# Nanobody variants against a Streptosporangiales regulatory protein

A phenylalanine in a proline-bearing loop was the landmark of the site on this target, a regulatory protein from Streptosporangiales. A glutamate and a threonine came just before it, and valine-rich strands lay nearby. The binder was a nanobody, and each variant made one change to the baseline, meaning the best design up to that point. All structures and binding effects described here were computed, and none was measured.

Target sequence: MRNIPVDLSALSFTVAGEPEPKIVDRATGEIKKDAEGRDLYTIPLLPKPNDDRRNPVIVVTFPAETFPTIPEGVQVRPVGLSAFFWQMNGRSGLGFRAEAIVPAAVKAA

Starting nanobody: QVQLVESGGGLVQAGGSLRLSCAASGFTFSTYAMGWYRQAPGKQRELVAAIFSSGTTIYGDSVKGRFTISRGNAKNTVYLQMNSLSVEDTAVYYCARIRDAWYRNYDSGGNNYWGQGTQVTVSS

Predicted structure:
Amino acid sequence: MRNIPVDLSALSFTVAGEPEPKIVDRATGEIKKDAEGRDLYTIPLLPKPNDDRRNPVIVVTFPAETFPTIPEGVQVRPVGLSAFFWQMNGRSGLGFRAEAIVPAAVKAA
Amino acid sequence: QVQLVESGGGLVQAGGSLRLSCAASGFTFSTYAMGWYRQAPGKQRELVAAIFSSGTTIYGDSVKGRFTISRGNAKNTVYLQMNSLSVEDTAVYYCARIRDAWYRNYDSGGNNYWGQGTQVTVSS
């Protein structure tokens, strides 16, 4: 496994923190890249509606050719969101990736 | 190296249709988001439509329901089908390879790679 496509067309997300580069080498500051050589960033997103007081923020990885300036608190929608399941040393979880992070007012067709 | 060549523009009567094409070269077409932007005289360039490598599409508010973006990855070509045209659609239409498909650069296109543009003129 594999990317699992996620249909979130009925959901939007609040940006819960500024985007950060996905660092693979702290000594050099090397940023992880996708297969096309684009830098990868992470962004914490809070789903809406959110009735769970324990706050299920998801962290989404996405590519950008320049540093993404996305303000905390704005409403966004990840484009092409997919989830992948990971297991390591008896622990498991979901990772998330998207092609883009766009304003929530922009509708998918 | 990135080259985008638009075609299919011209003069059309209000209520009519046009189909724009954009031939792309100099990059791996199938993995990048592509878009159409337009600029009317005296106005800022605005997003018309974008299509992502996943096939997901998005549209500017003024063209929803009338325009359809599509891509032919085997032909390295992105298309814009424009139906129910009105005089307000008169503009130069630009093909774009979208570099930064994120929040602030979305509406104006920012630092996209651009074609030369093709004129669309809608007459009443």

Residues are numbered sequentially along each chain, not by an antibody scheme, and CDR1, CDR2 and CDR3 are the nanobody's three binding loops. The starting design could not be placed on the target with confidence.

Variant 1. Y106L, in CDR3, made the modelled interaction much stronger and became the baseline. With tyrosine there had been no reliable complex to inspect, whereas the leucine rested against target V102. Leucine is smaller, lacks the hydroxyl and is a natural nonpolar partner for valine. It may have fitted where the ring could not, although that is hard to judge without a starting pose.

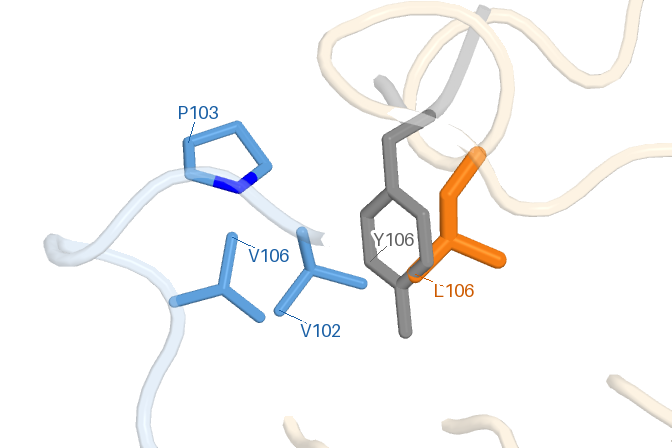
Y106L near target V102, P103 and V106, with the old side chain in gray, the new one in orange and target residues in blue. Here and below, any dashes link polar atoms that lie close in one sampled model; the text goes by what most predictions agree on, which may be fewer bonds.

Variant 2. D100Y, also in CDR3, gave a far poorer predicted binder and was dropped. The aspartate had lain against target E65 and hydrogen-bonded to the backbone of E65 and T66, as well as to the T66 side chain. With tyrosine, no dependable pose emerged. A bulky ring probably could not reproduce the way a small carboxylate gathered hydrogen bonds from this loop.

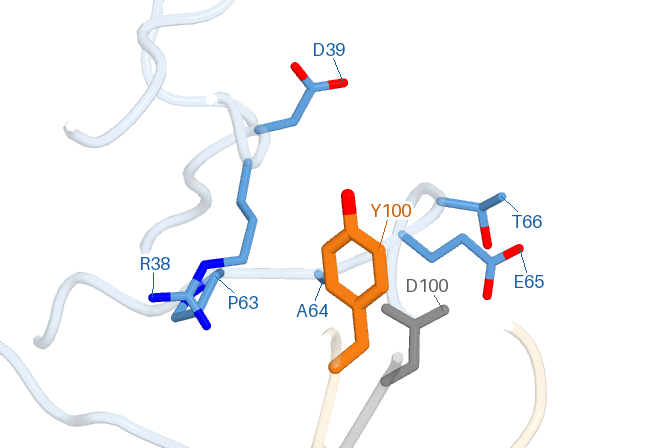
D100Y with target R38, D39, P63, A64, E65 and T66.

Variant 3. F52Y, in CDR2, was predicted to be damaging, so the phenylalanine stayed. Both rings contacted target V79, E99 and A100, and the local contacts did not explain the difference. Farther away, binder D100 lost its packing against target E65, and binder Y103 lost touch with target V76. The added hydroxyl may have nudged the whole nanobody out of position.

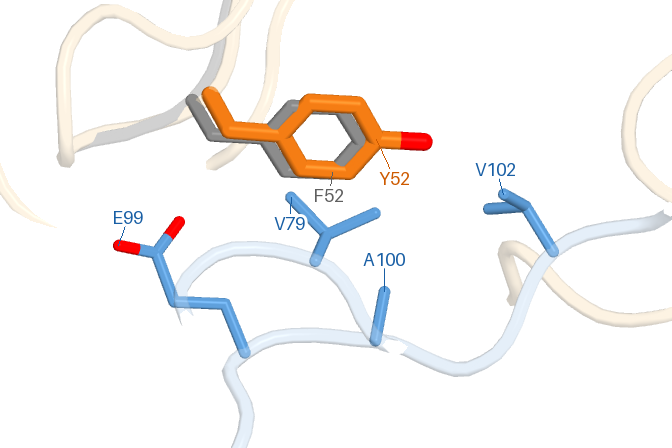
F52Y beside target V79, E99, A100 and V102.

Variant 4. With W102Y in CDR3, the modelled interaction got weaker, and the baseline stood. The tryptophan had covered target P68, T69 and I70. Tyrosine kept P68 and I70, reached F62 and A64, and formed hydrogen bonds to T66 and the backbone of F67. However, the T69 contact went, as did the one between binder Y103 and target V76. The new polar bonds apparently did not make up for the fit of the broader tryptophan ring.

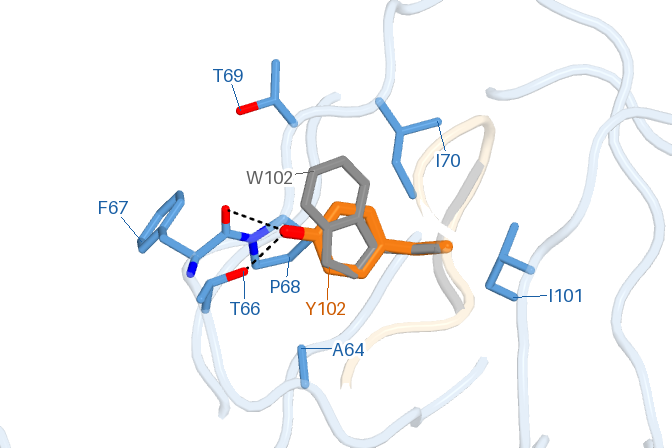
W102Y among target A64, T66, F67, P68, T69, I70 and I101.

Variant 5. I58W, in CDR2, produced a poorer predicted binder and was not kept. Isoleucine had sat against target V102, while tryptophan only grazed V106. A larger hydrophobic side chain generally helps only if it can be buried, and this one seemed unable to settle where the compact, branched residue had been.

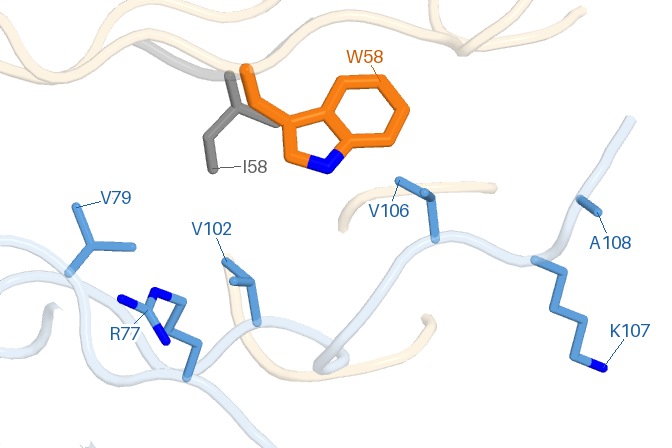
I58W with target R77, V79, V102, V106, K107 and A108.

Variant 6. The CDR3 change Y103A weakened the modelled interaction sharply and was discarded. The tyrosine had nestled among target I70, P71, V74, V76 and P103, with its backbone hydrogen-bonded to that of I101. Alanine managed only a faint contact with P103, and binder A101 also lost its backbone bond to target I101. This suggested that the ring both filled a hydrophobic patch and held CDR3 in register with the target strand.

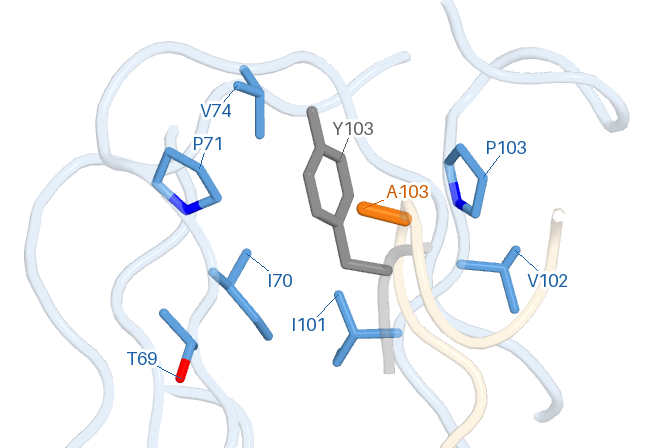
Y103A amid target T69, I70, P71, V74, I101, V102 and P103.

Variant 7. W102M was predicted to be severely damaging, and the tryptophan was retained. In place of the ring's contacts with target P68, T69 and I70, there was no trustworthy placement of the nanobody at all. Methionine is hydrophobic but thin and flexible, so the likely lesson was that this loop called for a broad, rigid surface as well as nonpolar character.

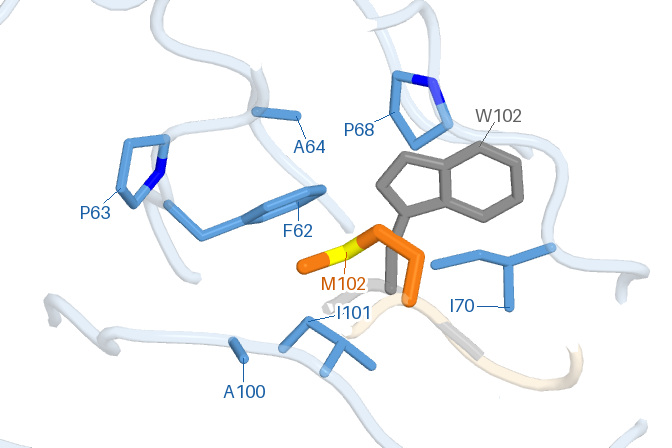
W102M near target F62, P63, A64, P68, I70, A100 and I101.

Variant 8. D100G left the modelled interaction far weaker and was set aside. Glycine has no side chain to supply the aspartate's hydrogen bonds to target E65 and T66, and the complex could no longer be modelled with confidence. Excess bulk therefore could not be the only hazard at this position. Lost hydrogen bonds were a plausible cause, perhaps along with a floppier CDR3.

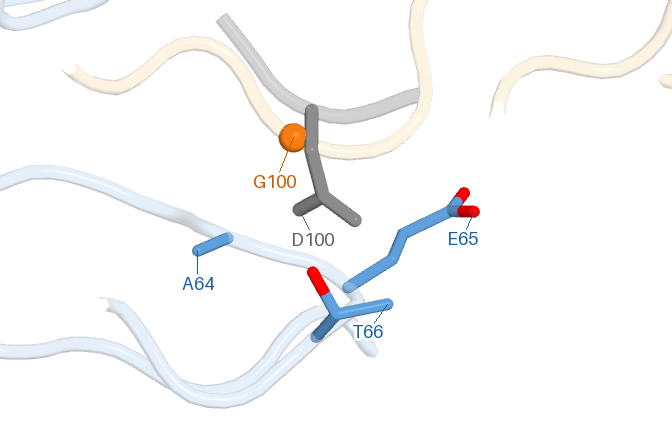
D100G next to target A64, E65 and T66.

Variant 9. A much poorer predicted binder came from D100Q, leaving the baseline as it was. No convincing pose replaced the aspartate's hold on target E65 and T66. Glutamine can form hydrogen bonds, but it is neutral and one carbon longer, so its polar end may have overshot the spot that the aspartate occupied.

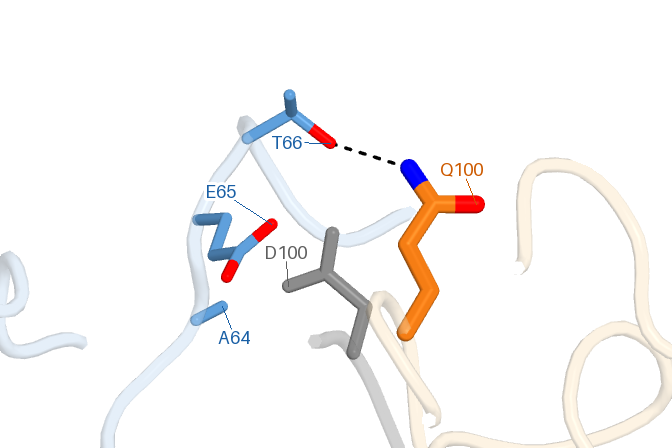
D100Q alongside target A64, E65 and T66.

Variant 10. D100W was predicted to be highly damaging and went no further. The nanobody again lacked a well-defined position, so no new contacts could be compared with the old bonds to target E65 and T66. Tryptophan is very large and has no side-chain oxygen to accept a hydrogen bond, both probably drawbacks so close to the target backbone.

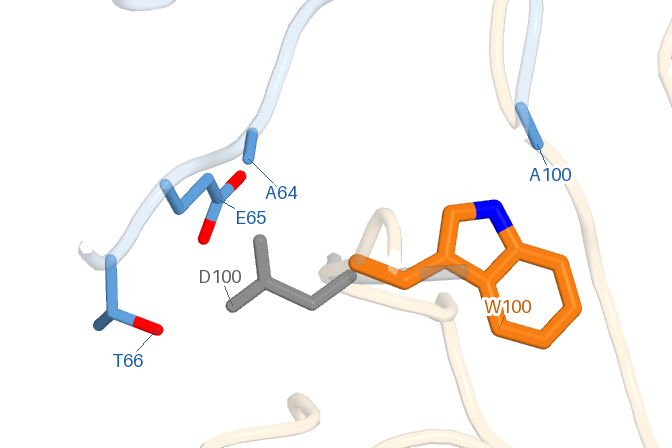
D100W with target A64, E65, T66 and A100.

Variant 11. Y59Q, in CDR2, was predicted to be tolerated, with essentially no gain or loss, and the baseline kept its tyrosine. That residue had made no consistent contact with the target. The glutamine touched target A109 and formed a backbone-to-backbone hydrogen bond with K107. Both lay at the tail of the target chain, where flexibility may have limited the value of extra contacts.

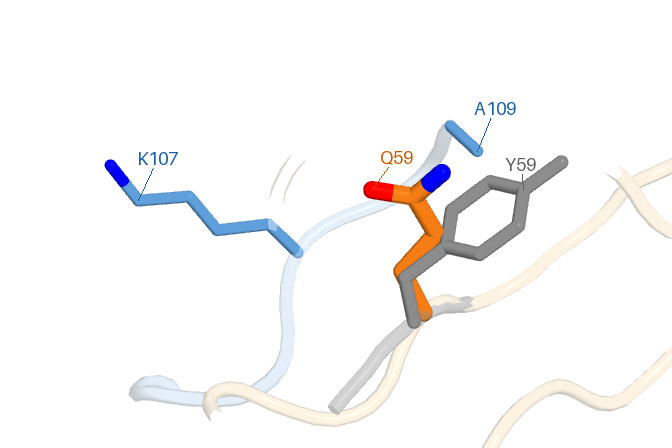
Y59Q near target K107 and A109.

Variant 12. Y103M made the modelled interaction weaker and was not adopted. Methionine preserved the backbone hydrogen bond to target I101 and the contact with I70, but gave up the tyrosine's contacts with P71, V74, V76 and P103. The setback was smaller than with alanine, consistent with a side chain that covered part of the hydrophobic patch.

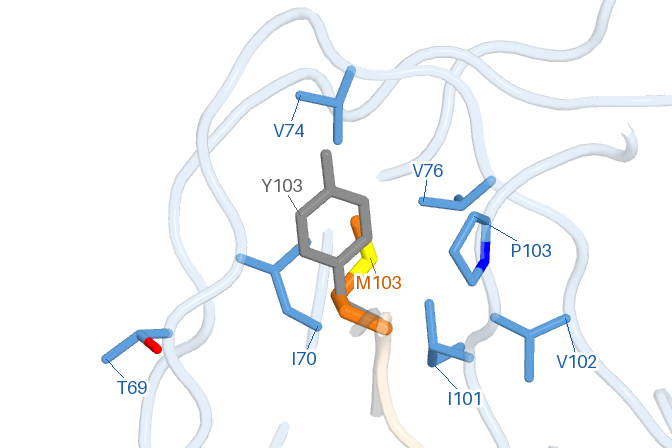
Y103M among target T69, I70, V74, V76, I101, V102 and P103.

Variant 13. D100N yielded a poorer predicted binder, so the aspartate remained. Asparagine made the same contacts, lying against target E65 and bonding to the E65 and T66 backbone and the T66 side chain. Its matching shape probably explained why it cost less than the other replacements here. The contacts did not account for the remaining gap, though a charged carboxylate generally accepts stronger hydrogen bonds than a neutral amide.

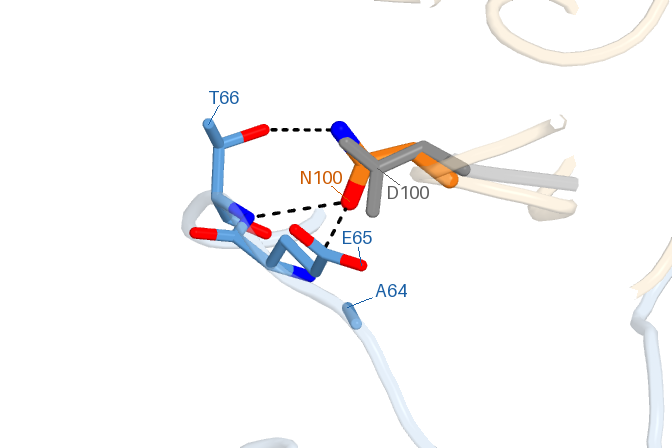
D100N beside target A64, E65 and T66.

Variant 14. Y32N, in CDR1, was predicted to be advantageous and joined Y106L in the baseline. The tyrosine had only brushed target E36, R38 and E65, whereas asparagine hydrogen-bonded to E36. Binder R99 also gained a hydrogen bond to the backbone of target E36, and another from its own backbone to R38. On the other hand, those two positively charged arginines came close together, and binder A101 lost its backbone bond to target I101. The shorter side chain may have let this polar loop approach closely enough to outweigh both costs.

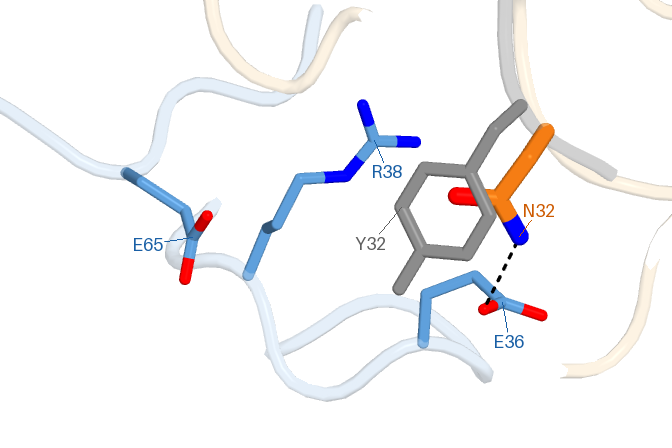
Y32N with target E36, R38 and E65.

Variant 15. The modelled interaction got stronger with D107L, in CDR3, which was carried forward with Y106L and Y32N. The aspartate had had no lasting target contact, and leucine only skimmed target P103 and V106. The clearer gains were elsewhere: binder D100 pressed against target T66, binder L106 firmed up its contact with V102, and binder A101 recovered its backbone bond to I101. Removing a charge beside a nonpolar surface may have helped the whole loop seat itself.

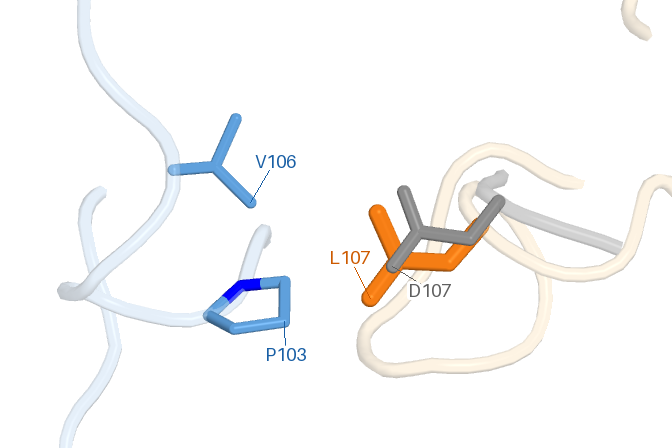
D107L near target P103 and V106.

Variant 16. W102T gave a far poorer predicted binder than this new baseline and was rejected. The tryptophan had by now spanned target F67, P68, T69 and I70, while threonine reached only F62 and I70. Binder D100 lost its hydrogen bonds and packing with target T66. New contacts from binder D100 to target A64 and from binder N111 to target E65 did not compensate. The large ring thus appeared to help position the nearby aspartate as well.

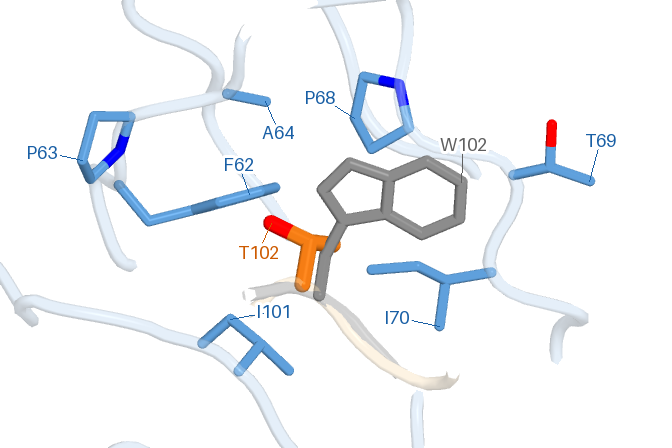
W102T amid target F62, P63, A64, P68, T69, I70 and I101.

The best design overall was variant 15, which carried Y32N+Y106L+D107L. It was a far better predicted binder than the start, although confidence in its modelled interface was only moderate.

Final nanobody: QVQLVESGGGLVQAGGSLRLSCAASGFTFSTNAMGWYRQAPGKQRELVAAIFSSGTTIYGDSVKGRFTISRGNAKNTVYLQMNSLSVEDTAVYYCARIRDAWYRNLLSGGNNYWGQGTQVTVSS

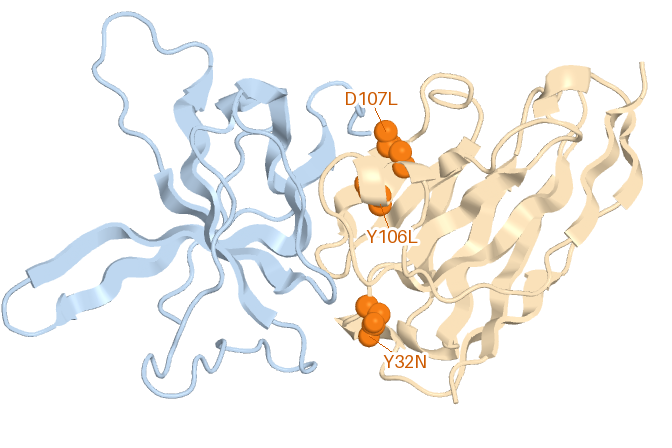
The whole final complex, with the target in pale blue, the binder in pale orange and the side chains of Y32N+Y106L+D107L as orange spheres.

For this target, the predictions favored an interface centered on three CDR3 residues. Binder position 100 did best as aspartate, short and charged, bonding to target E65 and T66. Position 102 called for tryptophan across the target loop from F67 to I70. Position 103 called for tyrosine in the hydrophobic patch around target V74 and V76, with the binder backbone at 101 and 103 paired to target I101.

Around that core, the predictions preferred leucine at binder positions 106 and 107, near target V102 and P103, and a small polar asparagine at 32, facing target E36. In CDR2 they favored phenylalanine at 52 and a compact isoleucine at 58, which lay against target V106 in the final model. That model also had hydrogen bonds from binder S53 and S54 to target E99 and a salt bridge from binder R99 to target E65, though no variant tested those positions.

The predictions argued against replacing binder D100, even with asparagine, against shrinking the aromatic side chains at 102 and 103, and against adding bulk at 52 or 58. They also gave no reason to chase extra contacts for their own sake, since those made by glutamine 59 at the target's tail brought no clear benefit.